# A nanobody against an ArsR family transcriptional regulator

A lone arginine supplies the only positive charge in a largely helical site on this ArsR family transcriptional regulator. Most of the surrounding surface is nonpolar or bears uncharged polar side chains. Every structure and outcome described here is a computational prediction, untested by experiment.

Target sequence: MTDLLNTRMLPGVRWEILRTLHVGGHLGATEAMCQQVVNAAFVGVTAETLRNQFDYLEKRKLIEVQRSELDPWRATLSRHGTDLVEYRVDCEPGIARPALQG

Starting nanobody: QVQLVESGGGVVQAGGSLRLSCAASGSIGRILVMAWYRQAPGNVRRLVAAIDTDTGSTNYEDSVRGRFTISRDNAENTVSLQMNSLKPEDTAIYYCNVLTFDDELHLFGLSWGQGTQVTVSS

A model of the two together, with the target as the first chain:
Amino acid sequence: MTDLLNTRMLPGVRWEILRTLHVGGHLGATEAMCQQVVNAAFVGVTAETLRNQFDYLEKRKLIEVQRSELDPWRATLSRHGTDLVEYRVDCEPGIARPALQG
Amino acid sequence: QVQLVESGGGVVQAGGSLRLSCAASGSIGRILVMAWYRQAPGNVRRLVAAIDTDTGSTNYEDSVRGRFTISRDNAENTVSLQMNSLKPEDTAIYYCNVLTFDDELHLFGLSWGQGTQVTVSS
């Protein structure tokens, strides 16, 4: 499982991370906490894959990551990330934000 | 603090069924994810099934899909795992896991149960 799985799975994983960080507010969440949310929706997402998504989201300026070799990473939403999760800006292609329902 | 009470483990013949239950109590806050993990001798603890309480989404390890069903009761803060068509390779210690969020303290919590043994004999 293959480039197709990565193409479809990772945008969803990124959304679940963003949604989790939104719940956590200014303190955000650790990678372990995000992992549990991701595990409810996706099979086979390793800790390494999750850290790669933290890197991705930070490069897109959607989150800020506090890294440590000894402790789990912790992330918080940036202003832009908050605007994206709260549907105040258009979503970018790499994030599977659900359509709003009225 | 969140306390998790697991029940339902035991010894069963291959092809049989068991139902595990995990009740969360204490200073729970809002429950976000409830899950079951298992650990066989000499292996790491791995996800079996999880349920996201906001979306109602469920997820299963491939080896148990179609045989195991995770369910929750919001009123009792209880998660269950119905295990049908059990195989010897399902033998493991099963652990309940709960991710919570305390809106007053603005903090996530991760809690683990004590584990319950499931043994499937030929």

Numbering is sequential along each chain, with no antibody scheme applied. Initially, the binder's Asp52 and Asp54 form salt bridges with that arginine, target Arg19. Binder Val33, Ala50 and Asn59 surround target Ala40, while CDR3 covers a stretch from Thr20 to Gln36. Each mutant is made from, and compared with, the best design so far, called the reference.

## 1. Ser57Arg

Ser57Arg, in CDR2, raises computed binding. Serine only grazes target Ala40, and arginine brushes both Ala40 and Ala41. Such faint contacts hardly explain the gain, although the added positive charge may contribute. This mutant becomes the reference.

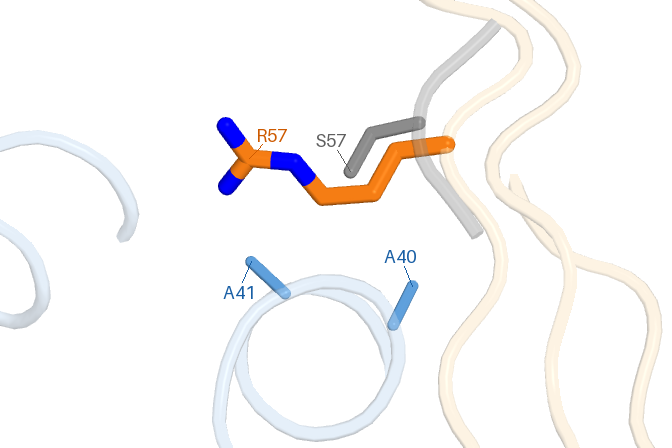
Ser57Arg beside target Ala40 and Ala41, with the old side chain gray, the new one orange and target residues blue. Throughout, dashed lines are the polar contacts of just the one model drawn; some don't hold up in repeat predictions, and the text doesn't count them.

## 2. Arg57Gln

With Arg57Gln, predicted affinity decreases sharply. Glutamine touches target Ala40 and Ala41 as lightly as arginine does. Since neither serine nor glutamine matches arginine, its charge or reach probably matters more than these contacts. Arg57 stays.

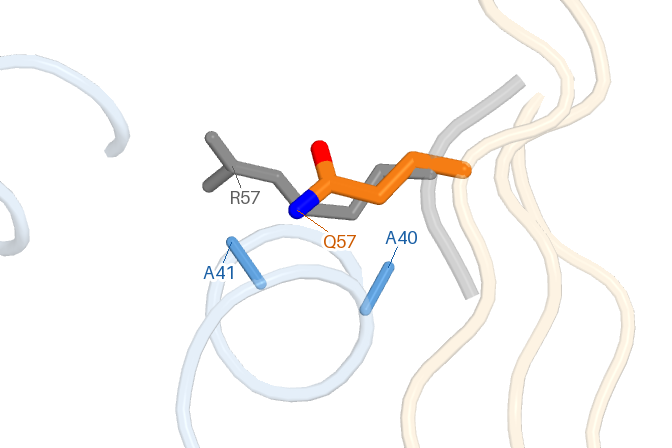
Arg57Gln with target Ala40 and Ala41.

## 3. Phe101Ser

The CDR3 mutant Phe101Ser is a much poorer predicted binder. Phenylalanine lies against target Val23 and Gly24, where the absence of a glycine side chain lets a flat ring approach the helix. Serine yields no reliable model of the complex, plausibly because it cannot cover this nonpolar patch.

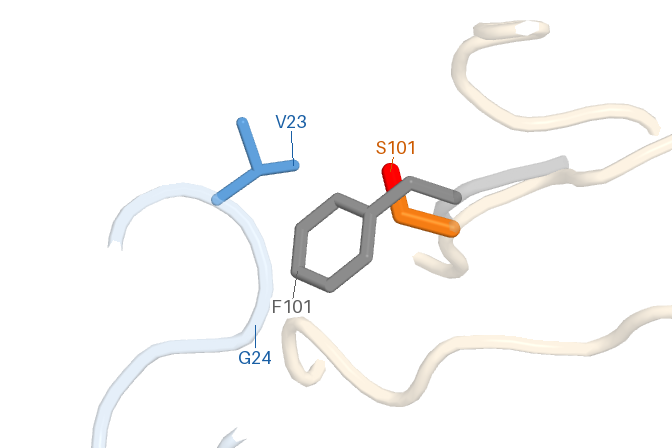
Phe101Ser with target Val23 and Gly24.

## 4. Asn97Ala

Asn97Ala, at the base of CDR3, is predicted to be very harmful. Asparagine makes only marginal contact with target Gln36, yet the alanine mutant cannot be placed with confidence. The amide may support the loop's conformation or provide a polar partner for Gln36.

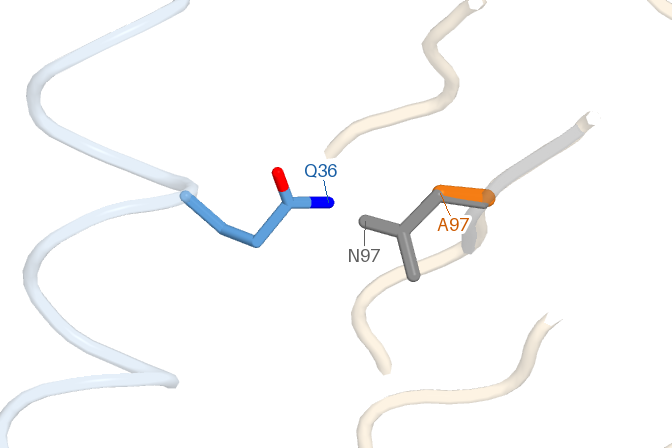
Asn97Ala, laid onto the earlier design's pose, near target Gln36.

## 5. Asp52Ile

Computed binding goes down with Asp52Ile in CDR2. Aspartate pairs with target Arg19, though it also sits near the like charge of Glu16. Isoleucine gives up both interactions and rests on Ala40 and Ala41. Elsewhere, binder Arg57 gains a hydrogen bond to the Ala41 backbone, and Leu110 loses target Ala32. The new contacts apparently do not repay these losses.

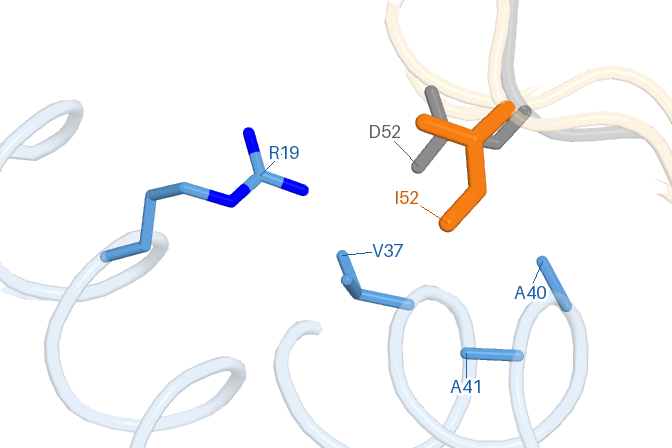
Asp52Ile with target Arg19, Val37, Ala40 and Ala41.

## 6. Val33Tyr

Predicted affinity decreases steeply with Val33Tyr in CDR1. Valine nestles against target Gln36, Val37 and Ala40, whereas tyrosine leaves the binding arrangement uncertain. The space probably suits a compact side chain and cannot admit a phenol ring.

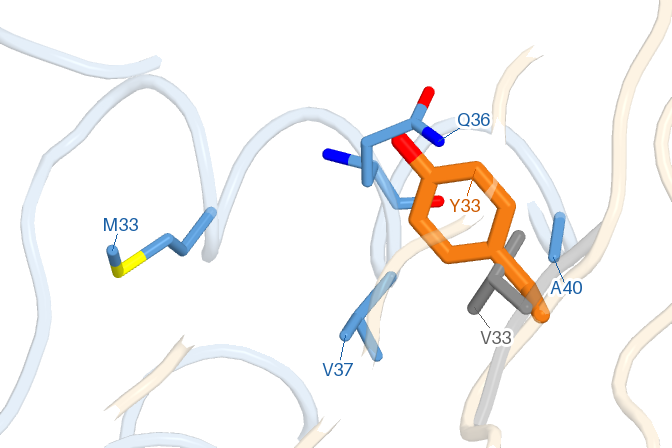
Val33Tyr, laid onto the earlier design's pose, with target Met33, Gln36, Val37 and Ala40.

## 7. Phe101Asn

Phe101Asn makes a far poorer predicted binder. Asparagine keeps contact with target Val23 but loses Gly24. Like serine, it is smaller and more polar than phenylalanine, and seems ill suited to this patch.

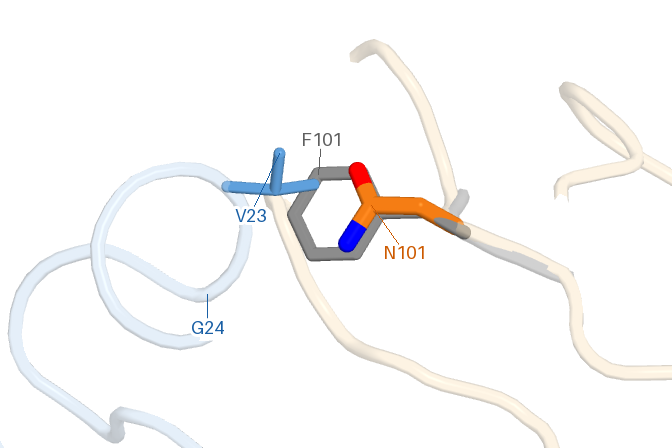
Phe101Asn with target Val23 and Gly24.

## 8. Phe101Trp

Phe101Trp lowers computed binding. Tryptophan covers target Val23 and Gly24 just as phenylalanine does, so the contacts do not account for the decline. It costs less than the polar substitutions, suggesting that a nonpolar surface helps but the larger ring fits less well.

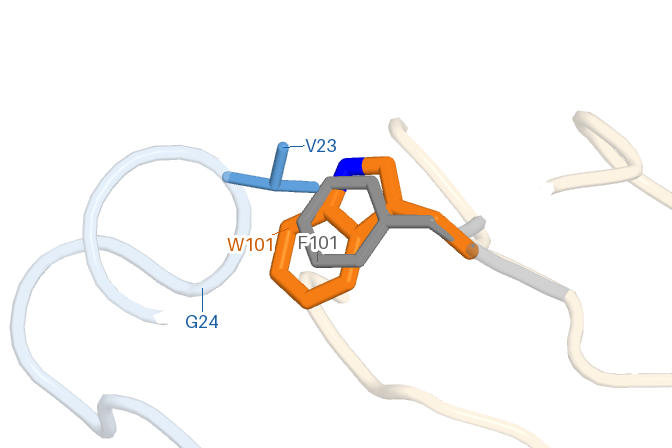
Phe101Trp with target Val23 and Gly24.

## 9. Ala50Asn

The CDR2 substitution Ala50Asn is predicted to be strongly harmful. The binder's methyl group meets that of target Ala40, and with asparagine no dependable pose emerges. A larger, polar group probably crowds this close nonpolar contact.

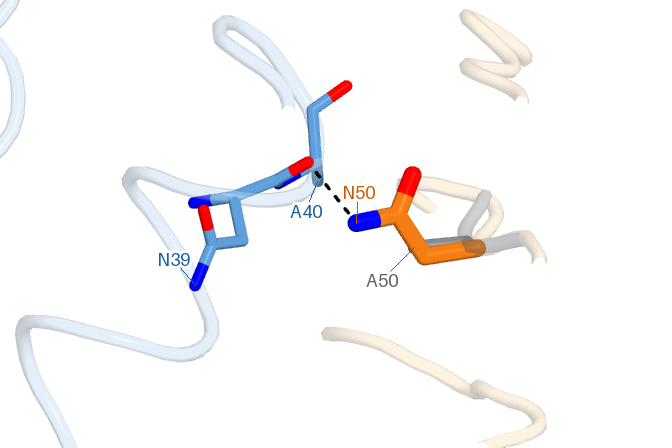
Ala50Asn with target Asn39 and Ala40.

## 10. Asn97Ser

Computed binding goes down markedly with Asn97Ser. Asparagine's light touch on target Gln36 gives way to an unresolved pose, as it does with alanine. A small hydroxyl is therefore insufficient, and the amide's length or hydrogen-bonding pattern may be needed.

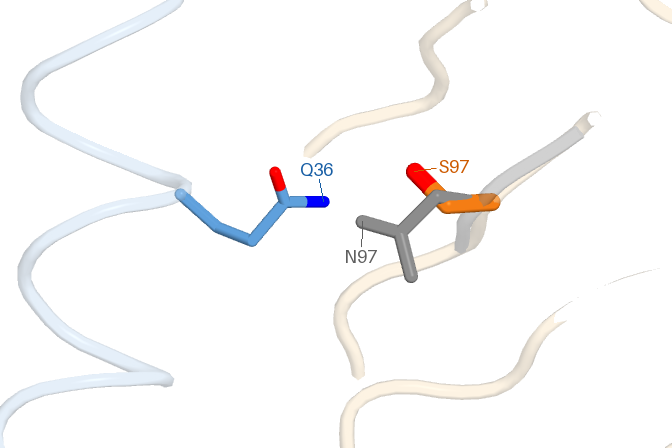
Asn97Ser, laid onto the earlier design's pose, near target Gln36.

## 11. His106Gln

His106Gln, in CDR3, gives a better predicted binder. Histidine skims target Gly24 and Leu27, and glutamine skims only Leu27. No new contact explains the improvement. The mutant, carrying Arg57 and Gln106, becomes the reference.

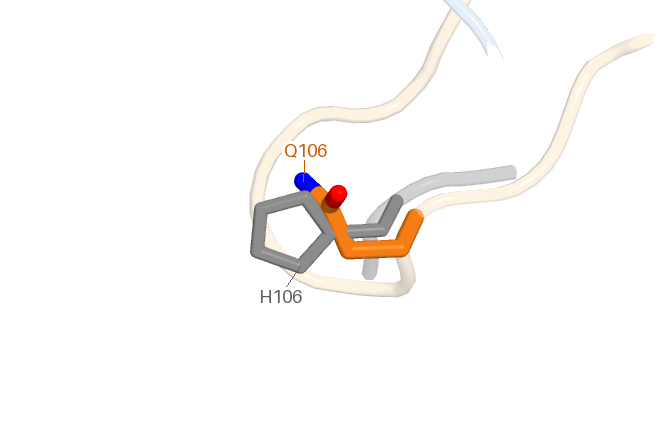
His106Gln, with no target residue close enough to be drawn.

## 12. Arg57Trp, Asn59Met and Phe108Ile

Together, Arg57Trp, Asn59Met and Phe108Ile greatly decrease predicted affinity. In the current reference, Arg57 forms a salt bridge with target Glu16 and leans on Ala41. Asn59 hydrogen-bonds to the backbone of target Asn39 and Phe42, while Phe108 spans Thr20, Val23, Gly24, Ala29 and Met33. The mutant has no trustworthy pose. It sacrifices a charge, an amide and a broad ring at once, so no single substitution can be blamed.

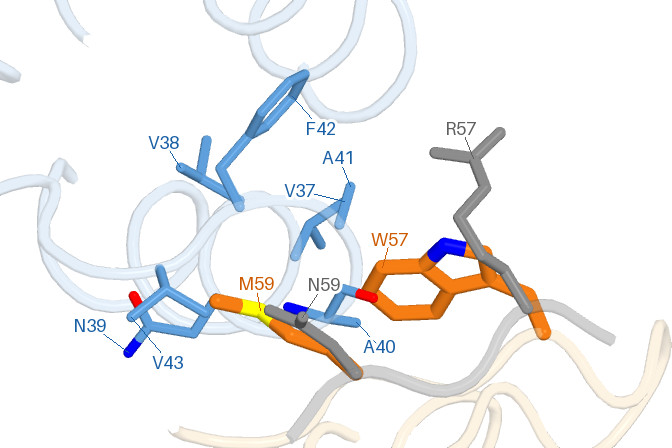
Asn59Met and Arg57Trp, laid onto the earlier design's pose, with target residues Val37 through Val43.

## 13. Phe101Leu

Phe101Leu is predicted to be harmful. Leucine retains target Val23 but loses Gly24. Elsewhere, binder Leu99 gains contact with Gln36, Asp54 loses its salt bridge with Arg19, and Asp52 no longer lies close to Glu16. Across the substitutions at 101, nonpolar character seems to limit the damage, while phenylalanine appears to have the best shape.

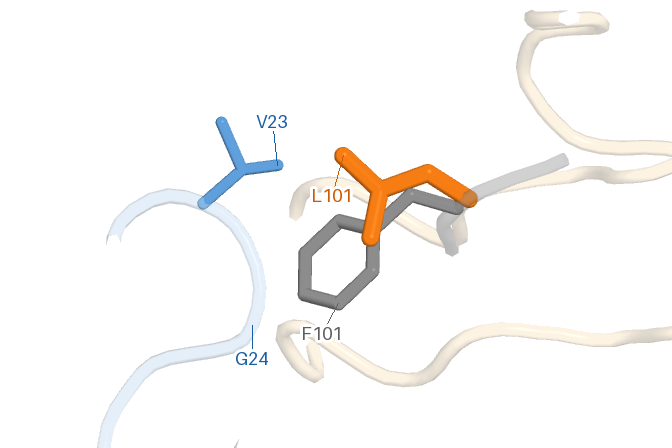
Phe101Leu with target Val23 and Gly24.

## 14. Arg57Gln, Asn59Lys and Asn97Asp

Combining Arg57Gln, Asn59Lys and Asn97Asp sends computed binding far down, and no confident arrangement is found. The substitutions remove the partner of target Glu16, the amide that bonds to the Asn39 and Phe42 backbone, and the neutral group beside Gln36. Arg57Gln is already very costly alone, so the effects of the other two remain unknown.

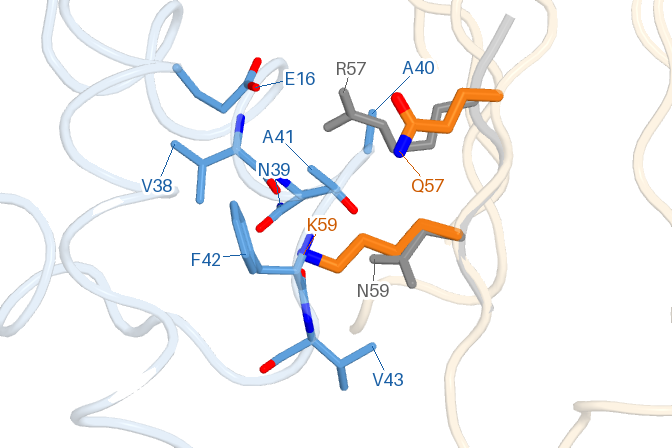
Asn59Lys and Arg57Gln, laid onto the earlier design's pose, with target Glu16 and Val38 through Val43.

## 15. Leu32Trp

Predicted affinity decreases with Leu32Trp in CDR1. Leucine scarcely reaches target Val23, whereas tryptophan presses against Thr20, Val23 and Val37, and binder Leu99 gains Gln36. The added contacts do not explain the decline; the bulky ring may strain its surroundings.

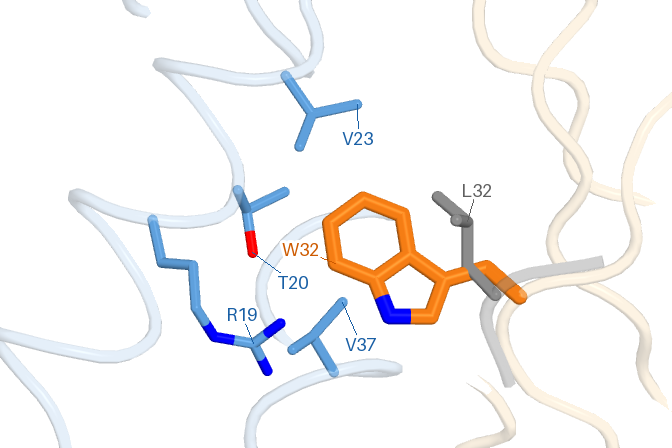
Leu32Trp with target Arg19, Thr20, Val23 and Val37.

## 16. Thr55Arg, Glu104Arg and Leu105Ile

Jointly, Thr55Arg, Glu104Arg and Leu105Ile are predicted to be helpful. In CDR2, threonine only brushes target Arg19. Arginine lies against it, despite their like charges, and forms a salt bridge with Glu16. CDR3 positions 104 and 105 make no stable target contact before or after. Binder Asn97 now packs against Gln36, and Asp52 is no longer close to Glu16. The new salt bridge is a plausible cause, but its contribution is not isolated. All three substitutions are kept.

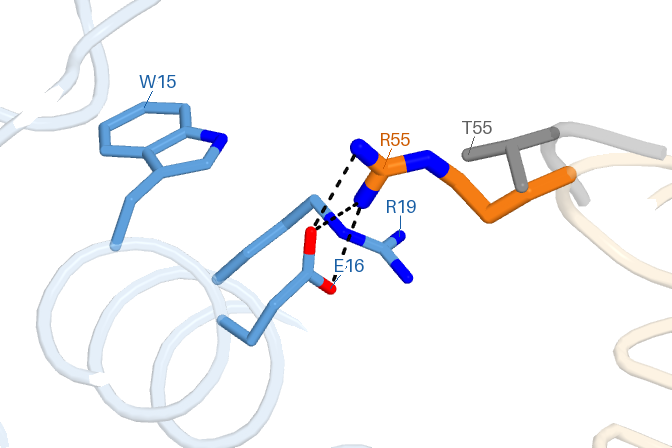
Thr55Arg with target Trp15, Glu16 and Arg19.

## What the target wants from a binder

Mutant 16 is the best design overall, carrying Thr55Arg, Ser57Arg, Glu104Arg, Leu105Ile and His106Gln. It is a far better predicted binder than the starting nanobody, and its interface is modelled with confidence.

Final nanobody: QVQLVESGGGVVQAGGSLRLSCAASGSIGRILVMAWYRQAPGNVRRLVAAIDTDRGRTNYEDSVRGRFTISRDNAENTVSLQMNSLKPEDTAIYYCNVLTFDDRIQLFGLSWGQGTQVTVSS

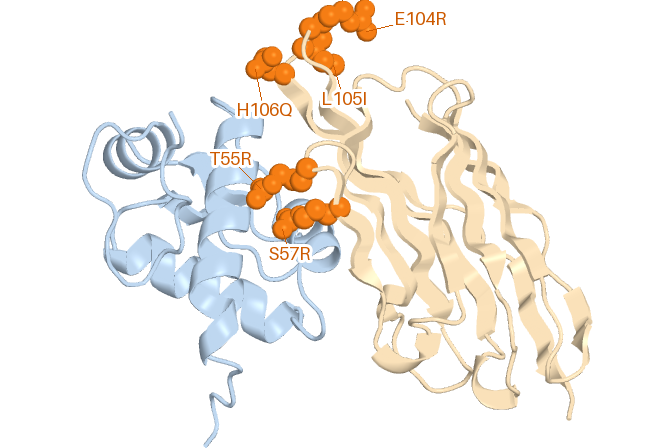
The final complex, with the target pale blue, the binder pale orange and side chains that differ from the start as orange spheres.

The predictions favor nonpolar CDR3 side chains over the target's Val23, Gly24 and Met33. Phenylalanine outperforms every alternative tried at binder position 101. Phe108, Leu99 and Leu110 extend this cover, although none is tested alone. Around target Ala40, small nonpolar residues are preferred, namely binder Val33 and Ala50.

Amides supply much of the polar fit. In the final model, binder Asn59 bonds to the backbone of target Asn39 and Phe42, and Asn97 bonds to Gln36. Framework Tyr37 adds a hydrogen bond to Asn39.

The target's Glu16 and Arg19 appear to favor a CDR2 bearing both charges, with Arg55 and Asp54 as their respective final partners. Asp52 and Arg57 also outperform their replacements, even though neither holds a steady contact in the final model.

The predictions argue against bulk at binder positions 32, 33 and 50, small polar residues at 101, shortening Asn97, and neutralizing Asp52 or Arg57. Additional contacts alone do not ensure better computed binding.